Mutating a nanobody against an SCP-2 family protein

A phenylalanine on a short, largely hydrophobic helix marks this site on an SCP-2 sterol transfer family protein from Oscillospiraceae. Nearby, a strand and another helix each offer hydrophobic side chains and an acidic one.

Target sequence, possibly one domain of the protein: MTFQEVFEEIKSMFLKADVSEIKEHLAFQFNMTGEGAGTFYAEIKDGKVIVEPYSYNDRDVQFTCSADTLLKIAKGKMNPITAFTFGKLKIDGALEKALVLQKMI

Starting nanobody, 121 residues: QVQLQESGGGLVQAGGSLRLSCAASGRLSSDANVGWYRQAPGKERELVATIILKRIIEYADSVRGRFTIARDNAKNTVYLQMNSLNPEDTAVYYCNAFYIRSRPYSPEMYWGQGTQVTVSS

A model of the two together, with the target as the first chain:
């Protein structure tokens, strides 16, 4: 899959999340590697999800993994804790805020 | 420097229970993240249960409601209580512990040698 194909699939999943009760401003950057590589961000602001194919320099957390790994996590085919434990997912930033994202999906 | 040793595995009838123990030797701090993984023949090792950041507990969907992970910091031991076992739970069960290193975060992993659990029908 190309970056754009992967991005659109992930974006559609994030936009379905109900974040109306999340009052905190959260920003997550995703750095995808391998085939379909690229960067995008997901932001929760004012009870809404924003997903754009750009970097977010003042993010709370950034994630680095292959596009394939991210797709598997998003589809529930791979546990994100397992991906982290075996080195398929790297995390940098506020780890407790990353767990908010996991609970959304 | 840290060694993990599982015990409590064995053969059990379907519907039965087992309690696995994982004893740590060496300096496993209370801040370590701990968990249990299992590997059935011909399958990849999969998460069963984990305690992260001292208090966040996650279970695989296939074991939720049947298995309970617990940690006794005074005894430096991690437990897995397994109830309502079925043949699909047959696997080698591995204890694991890890620390999160400096940024970017990656785990420093310690694994036990594993204990066999066999559930007969």
């Amino acid at each position: 899959m190309t970056f754009q194909e992967v991005f659109e699939e992930i974006k559609s999943m994030f936009l379905k999340a109900d974040v109306s009760e999340i009052k905190e401003h959260l920003a997550f950057q995703f750095n995808m590697t391998g085939e379909g590589a690229g960067t995008f961000y997901a932001e929760i602001k004012d009870g809404k999800v924003i997903v754009e194919p750009y970097s977010y320099n003042d993010r709370d957390v950034q994630f680095t993994c292959s596009a394939d790994t991210l797709l598997k996590i998003a589809k529930g085919k791979m546990n994100p804790i397992t991906a982290f434990t075996f080195g398929k997912l790297k995390i940098d930033g506020a780890l407790e805020k990353a767990l908010v994202l996991q609970k959304m999906i | 420097q840290v060694q993990l040793q599982e015990s409590g595995g064995g053969l059990v009838q379907a519907g039965g229970s087992l309690r696995l123990s994982c004893a740590a030797s060496g300096r496993l701090s209370s801040d370590a993240n701990v968990g249990w993984y299992r590997q059935a023949p011909g399958k990849e090792r999969e998460l069963v249960a984990t305690i992260i950041l001292k208090r966040i507990i996650e279970y695989a969907d296939s074991v939720r409601g049947r298995f309970t992970i617990a940690r006794d910091n005074a005894k430096n031991t991690v437990y897995l209580q397994m109830n309502s076992l079925n043949p699909e739970d047959t696997a080698v069960y591995y204890c694991n512990a890890f620390y999160i290193r400096s940024r970017p975060y990656s785990p420093e992993m310690y694994w036990g040698q594993g204990t066999q659990v066999t559930v007969s029908s």

All structures here are computed, and every verdict on binding describes the quality of a predicted interface, untested by experiment. Numbering runs sequentially along each chain and follows no antibody scheme. Each mutant is made from the current lead, the best design so far. Mutated residues are always the binder's, and the residues they touch are the target's.

1. Problem: In the binder, L53 of CDR2 rests against target E96, and I100 of CDR3 against F84 and L95. What do L53F and I100V do together? Solution: They are predicted to weaken binding and are dropped. No reliable pose emerges, so the new contacts are unknown. The ring may be too bulky at 53, but the two effects cannot be separated.

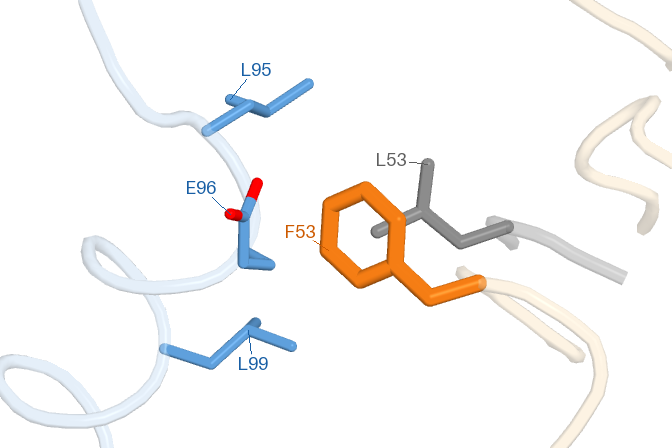
L53F near target L95, E96 and L99, with the old side chain gray, the new one orange and target residues blue. Dashes in these pictures mark polar contacts in a single prediction; the text goes by what most predictions agree on, which may be fewer bonds.

2. Problem: Binder F98 lies against target F84, which S106 only grazes. How does F98V with S106T fare? Solution: This mutant is a poorer predicted binder, with no dependable placement, and the lead stays. Valine probably cannot cover the hydrophobic surface that the ring does.

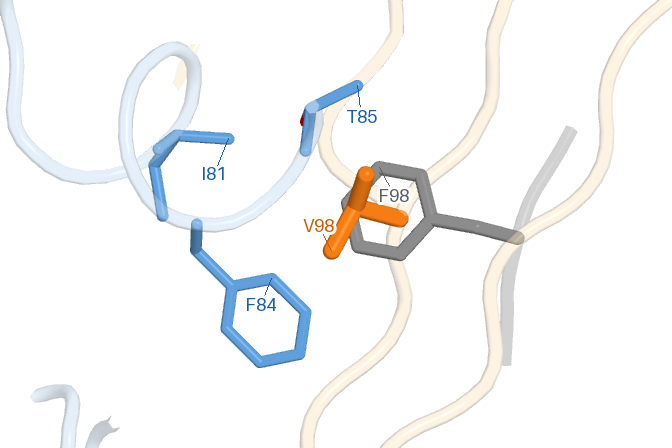
F98V beside target I81, F84 and T85.

3. Problem: Binder E58 touches target I81. Y105 contacts F84, I91, D92, G93 and L95, with a backbone-to-backbone hydrogen bond to I91 and a hydrogen bond to the G93 backbone. What follows from E58N and Y105R? Solution: The pair is predicted to be harmful and is discarded. The pose is uncertain, but charged, flexible arginine seems a poor substitute for a ring among mostly nonpolar neighbours.

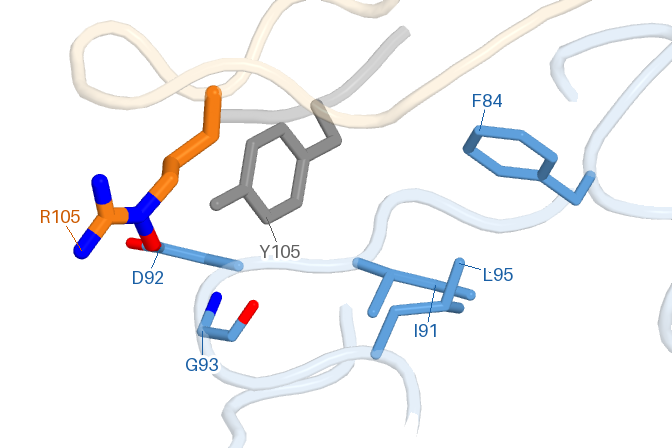
Y105R among target F84, I91, D92, G93 and L95.

4. Problem: In CDR3, R103 forms a salt bridge with target D92, and P107 sits against F84 and T85. What about R103I with P107I? Solution: Expected to be a weaker binder, this mutant is set aside. Its contacts cannot be trusted, though isoleucine cannot form a salt bridge, and losing proline may loosen the loop.

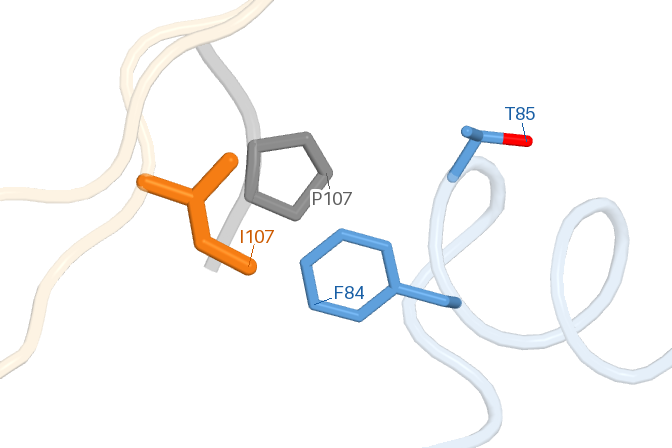
P107I next to target F84 and T85.

5. Problem: T50 and E58 of CDR2 both touch target I81. How do T50K and E58D affect the design? Solution: They are predicted to impair binding and are not kept. The complex has no convincing arrangement; a long, charged lysine may be unwelcome beside hydrophobic I81.

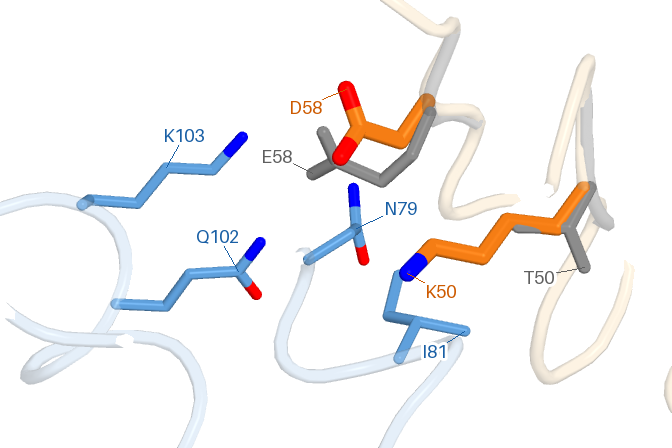
T50K and E58D, overlaid on the lead's pose, near target N79, I81, Q102 and K103.

6. Problem: Binder Y105 lies along target I91 to G93 and against F84 and L95, while S106 brushes F84. What comes of Y105F and S106P? Solution: The result is a poorer predicted binder without a clear pose, so the lead stands. The missing hydroxyl could matter, or a second proline directly before binder P107 could distort the loop.

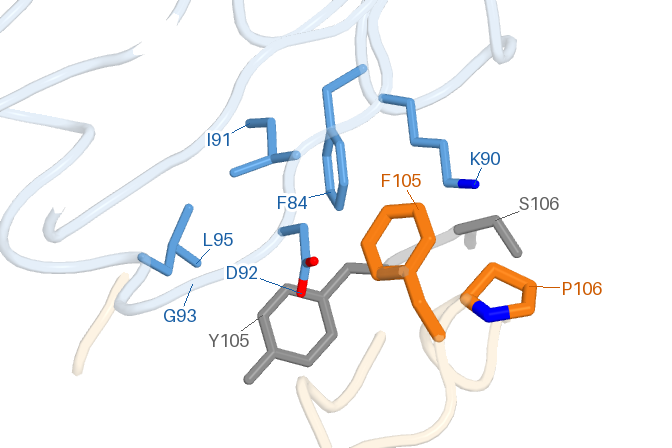
Y105F and S106P with target F84, K90, I91, D92, G93 and L95.

7. Problem: Binder E58 leans on target I81, and S106 scarcely reaches F84. What is the effect of E58Q with S106E? Solution: The pair is predicted to be harmless but brings no clear gain, so the lead is unchanged. Q58 keeps I81 and hydrogen-bonds to target Q102, while E106 skims K90. Binder T50 loses its I81 contact and Y105 its backbone bond to I91, perhaps offsetting the new bond.

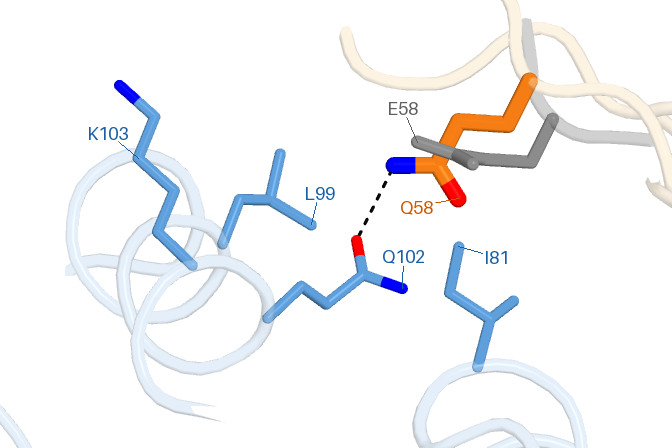
E58Q near target I81, L99, Q102 and K103.

8. Problem: R55 of CDR2 makes a salt bridge to target E96, and P107 contacts F84 and T85. How do R55F and P107M compare with the current lead? Solution: They are predicted to weaken binding and are rejected. No trustworthy structure results. Losing the charge pair, the proline's rigidity or both is a plausible cause.

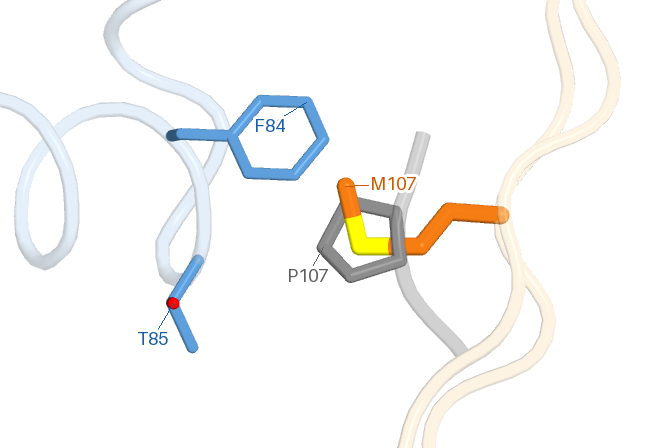
P107M beside target F84 and T85.

9. Problem: In CDR3, F98 meets target F84 and M109 meets T85. What happens with F98L and M109L? Solution: The mutant is expected to be a weaker binder and goes no further. Its placement is unresolved. Both positions stay hydrophobic, which suggests that shape or aromatic character matters at one or both.

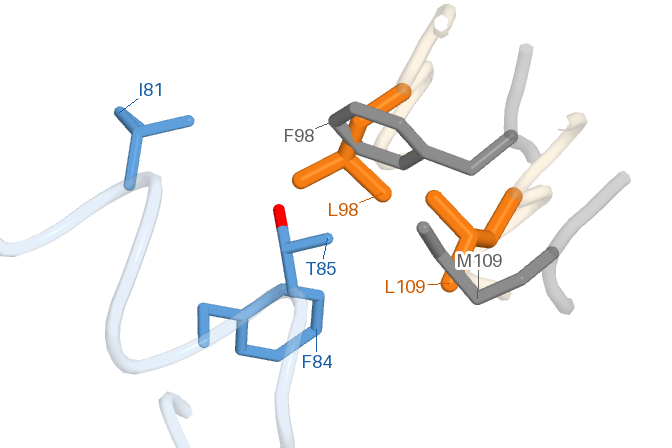
F98L and M109L with target I81, F84 and T85.

10. Problem: Binder R103 pairs with target D92, and P107 rests on F84 and T85. What do two rings, R103Y and P107F, do here? Solution: Together they are predicted to be harmful, and neither is retained. With the pose in doubt, one can only infer that phenylalanine may crowd the helix or relax a turn that proline holds.

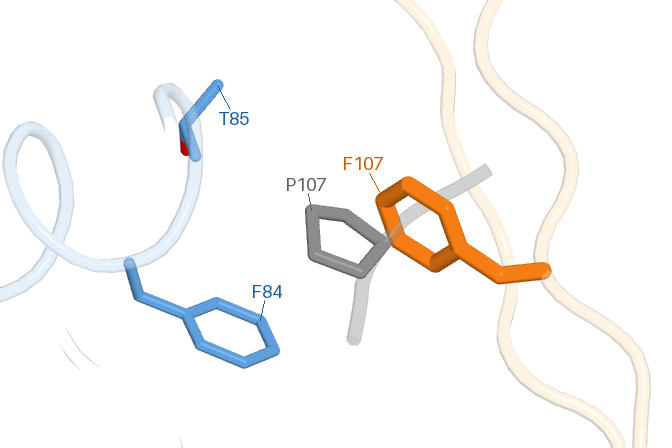
P107F, overlaid on the lead's pose, beside target F84 and T85.

11. Problem: I52 of CDR2 touches target I81, while R103 bridges to D92. How does I52Y with R103G turn out? Solution: These mutations are predicted to impair binding, leaving the lead in place. No firm contacts can be read. Tyrosine may be too large beside I81, and glycine may make CDR3 too mobile.

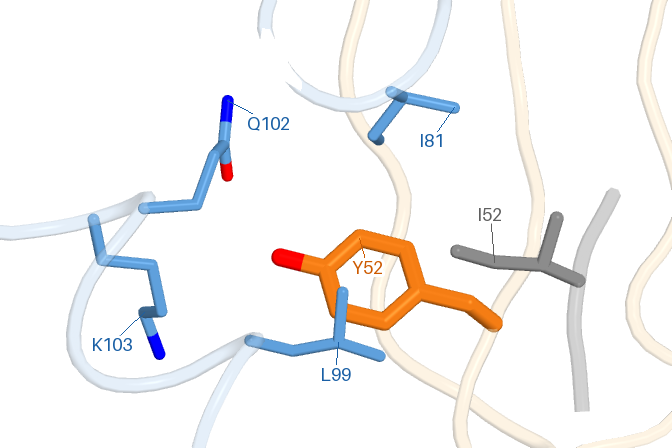
I52Y near target I81, L99, Q102 and K103.

12. Problem: Binder L53 contacts target E96, and F98 contacts F84. What results from L53S and F98D? Solution: This is a poorer predicted binder, lacking a credible pose, and it is dropped. Both mutations remove hydrophobic surface, and burying aspartate against F84 would probably be costly.

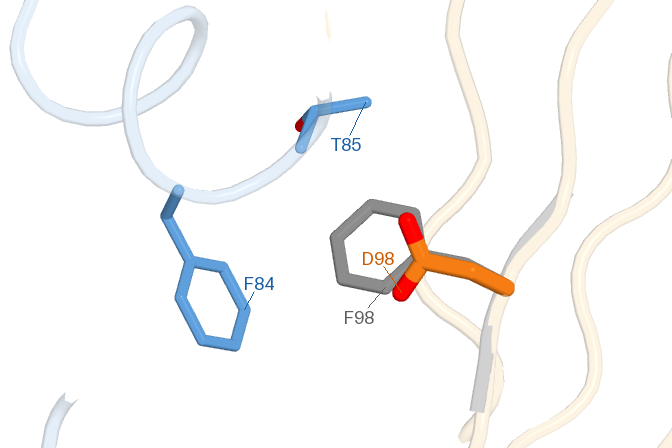
F98D, overlaid on the lead's pose, next to target F84 and T85.

13. Problem: Binder I100 sits against target F84 and L95, and M109 against T85. What do I100V and M109I do? Solution: They are predicted to improve binding greatly, and this mutant becomes the current lead. V100 keeps both contacts and adds I91, while I109 covers F84 as well as T85. Binder Y37 gains T82 and F98 gains I81 and T85, although T50 and E58 lose their packing with I81 and I56 loses L99. The compact, branched side chains may let the helix settle closer. Since mutant 1 also carries I100V, its effect may depend on its partner, and neither mutation earns sole credit.

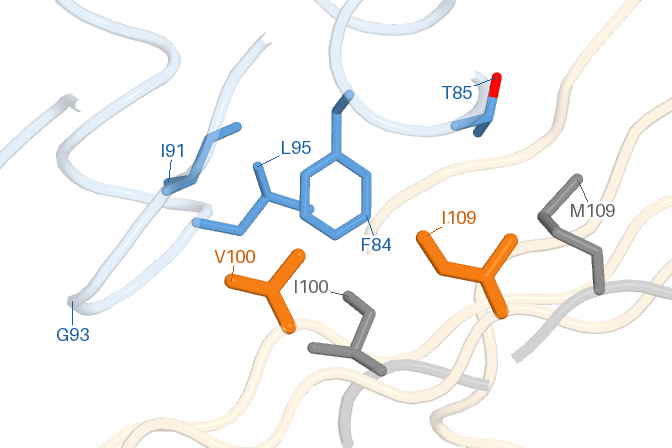
I100V and M109I among target F84, T85, I91, G93 and L95.

14. Problem: Binder E58 now only grazes target N79 and Q102, and binder Y99 brushes F84. How does E58Q with Y99R fare? Solution: It is a better predicted binder and takes over as lead. Q58 hydrogen-bonds to both N79 and Q102, while R99 remains marginal at F84. An amide can both donate and accept hydrogen bonds, which may suit these two target amides. However, E58Q brings no net gain in mutant 7, so context or Y99R may contribute.

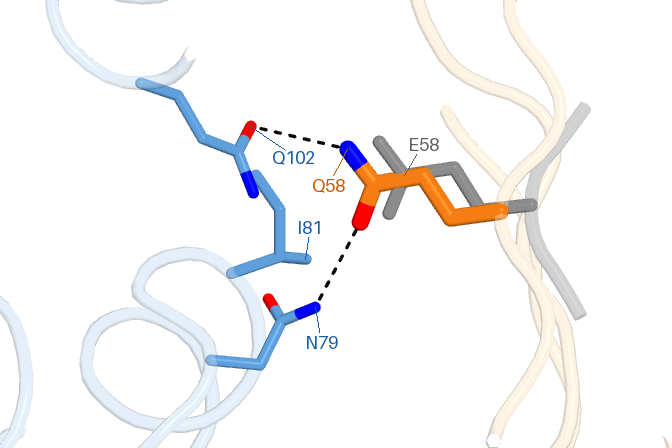
E58Q beside target N79, I81 and Q102.

15. Problem: In the current lead, I52 contacts target I81 and L95, and R103 no longer has a steady partner. What follows from I52L and R103W? Solution: The pair is predicted to strengthen binding and is carried forward. L52 touches I81 and L99, and W103 makes a backbone hydrogen bond to D92, while binder Y105 loses its packing against K90, I91 and D92. Leucine may fit better between the helices. The contacts show no specific role for the tryptophan ring.

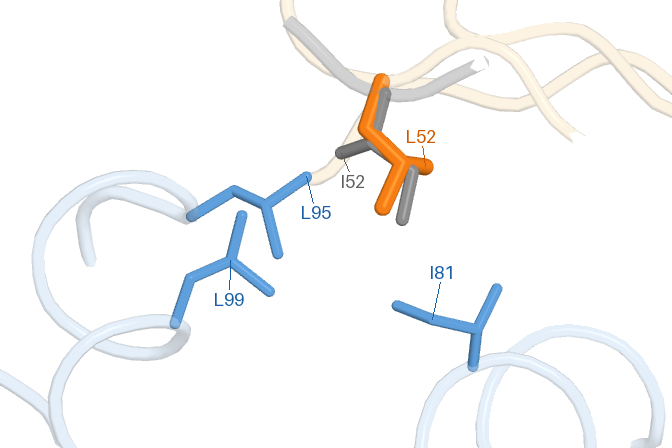
I52L with target I81, L95 and L99.

16. Problem: Binder S102 lightly touches target D92, G93 and A94, and P104 has no lasting contact. What is the effect of S102R with P104G? Solution: The mutant is expected to be a weaker binder and is not adopted. R102 nevertheless lies against G93 and A94 and forms a salt bridge with E96, while G104 has no steady partner. These contacts do not explain the loss; added flexibility from glycine might.

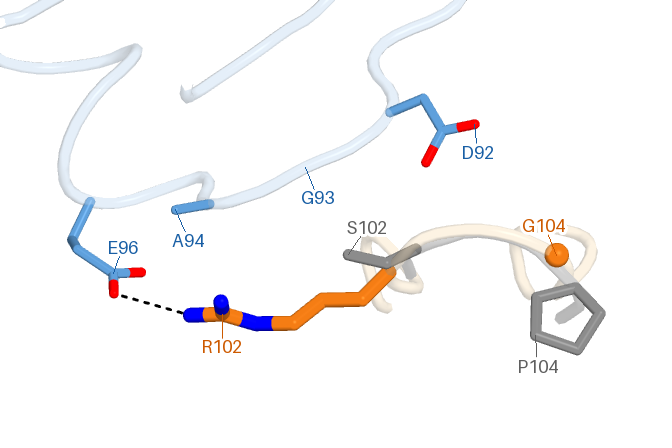
S102R and P104G near target D92, G93, A94 and E96.

17. Problem: Binder S102 skims target D92 to A94, and P107 rests on F84. What about S102R with P107E? Solution: This combination is predicted to be harmful, so the lead holds. R102 touches G93 without a salt bridge, and E107 still contacts F84. A carboxylate probably suits that ring less than proline does, though S102R, shared with mutant 16, could also be responsible.

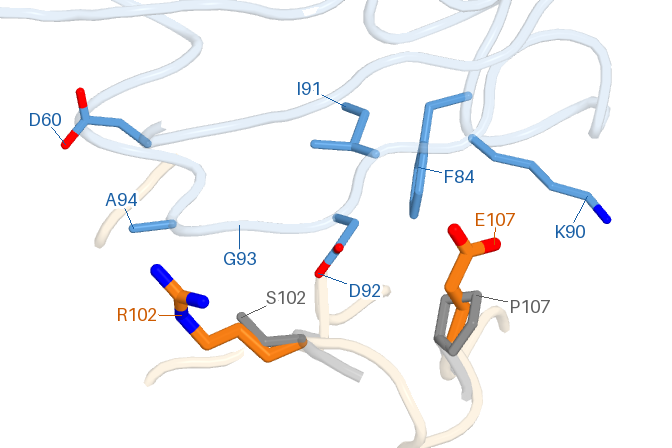
S102R and P107E with target F84, K90, I91, D92, G93 and A94.

The best design overall is mutant 15, a far better predicted binder than the start, with a confidently modelled interface. It carries I52L, E58Q, Y99R, I100V, R103W and M109I.

Final sequence: QVQLQESGGGLVQAGGSLRLSCAASGRLSSDANVGWYRQAPGKERELVATILLKRIIQYADSVRGRFTIARDNAKNTVYLQMNSLNPEDTAVYYCNAFRVRSWPYSPEIYWGQGTQVTVSS

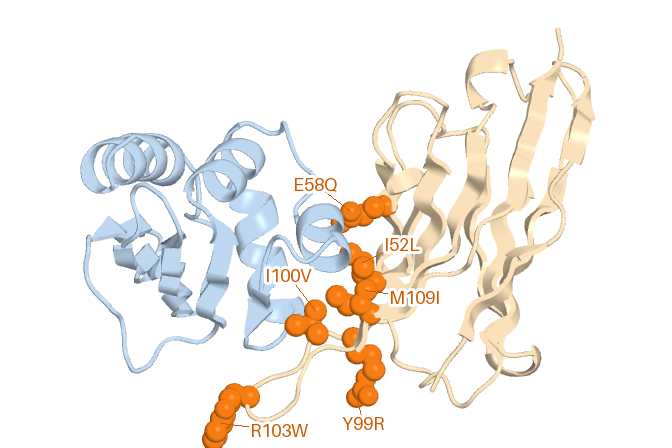
The whole final complex, with the target pale blue, the binder pale orange and side chains that differ from the start as orange spheres.

The predictions favor a close hydrophobic fit around target I81, F84, T85 and F86, extending to I91, L95 and L99. CDR3 supplies it with an aromatic ring at 98, valine at 100, proline at 107 and isoleucine at 109. Framework residues Y37, R45 and W111, never mutated here, together cover target T85 and F86. In CDR2, the favored pattern is leucines at 52 and 53, with a positive charge at 55 facing target E96. Glutamine at binder 58 is compatible, though its hydrogen bonds are not among the final design's main contacts, and binder 103 need not form a salt bridge.

The predictions disfavor mutants that replace binder F98, L53, Y105 or the CDR3 prolines, put large rings at 52 or 55, or introduce charge at 50, 98 or 107 against the hydrophobic helix. Arginine at binder 102 brings no predicted gain even when it forms a salt bridge. Because every mutant carries two mutations, these single-position preferences remain inferences, but overall they favor modest reshaping of aliphatic side chains around a preserved aromatic core.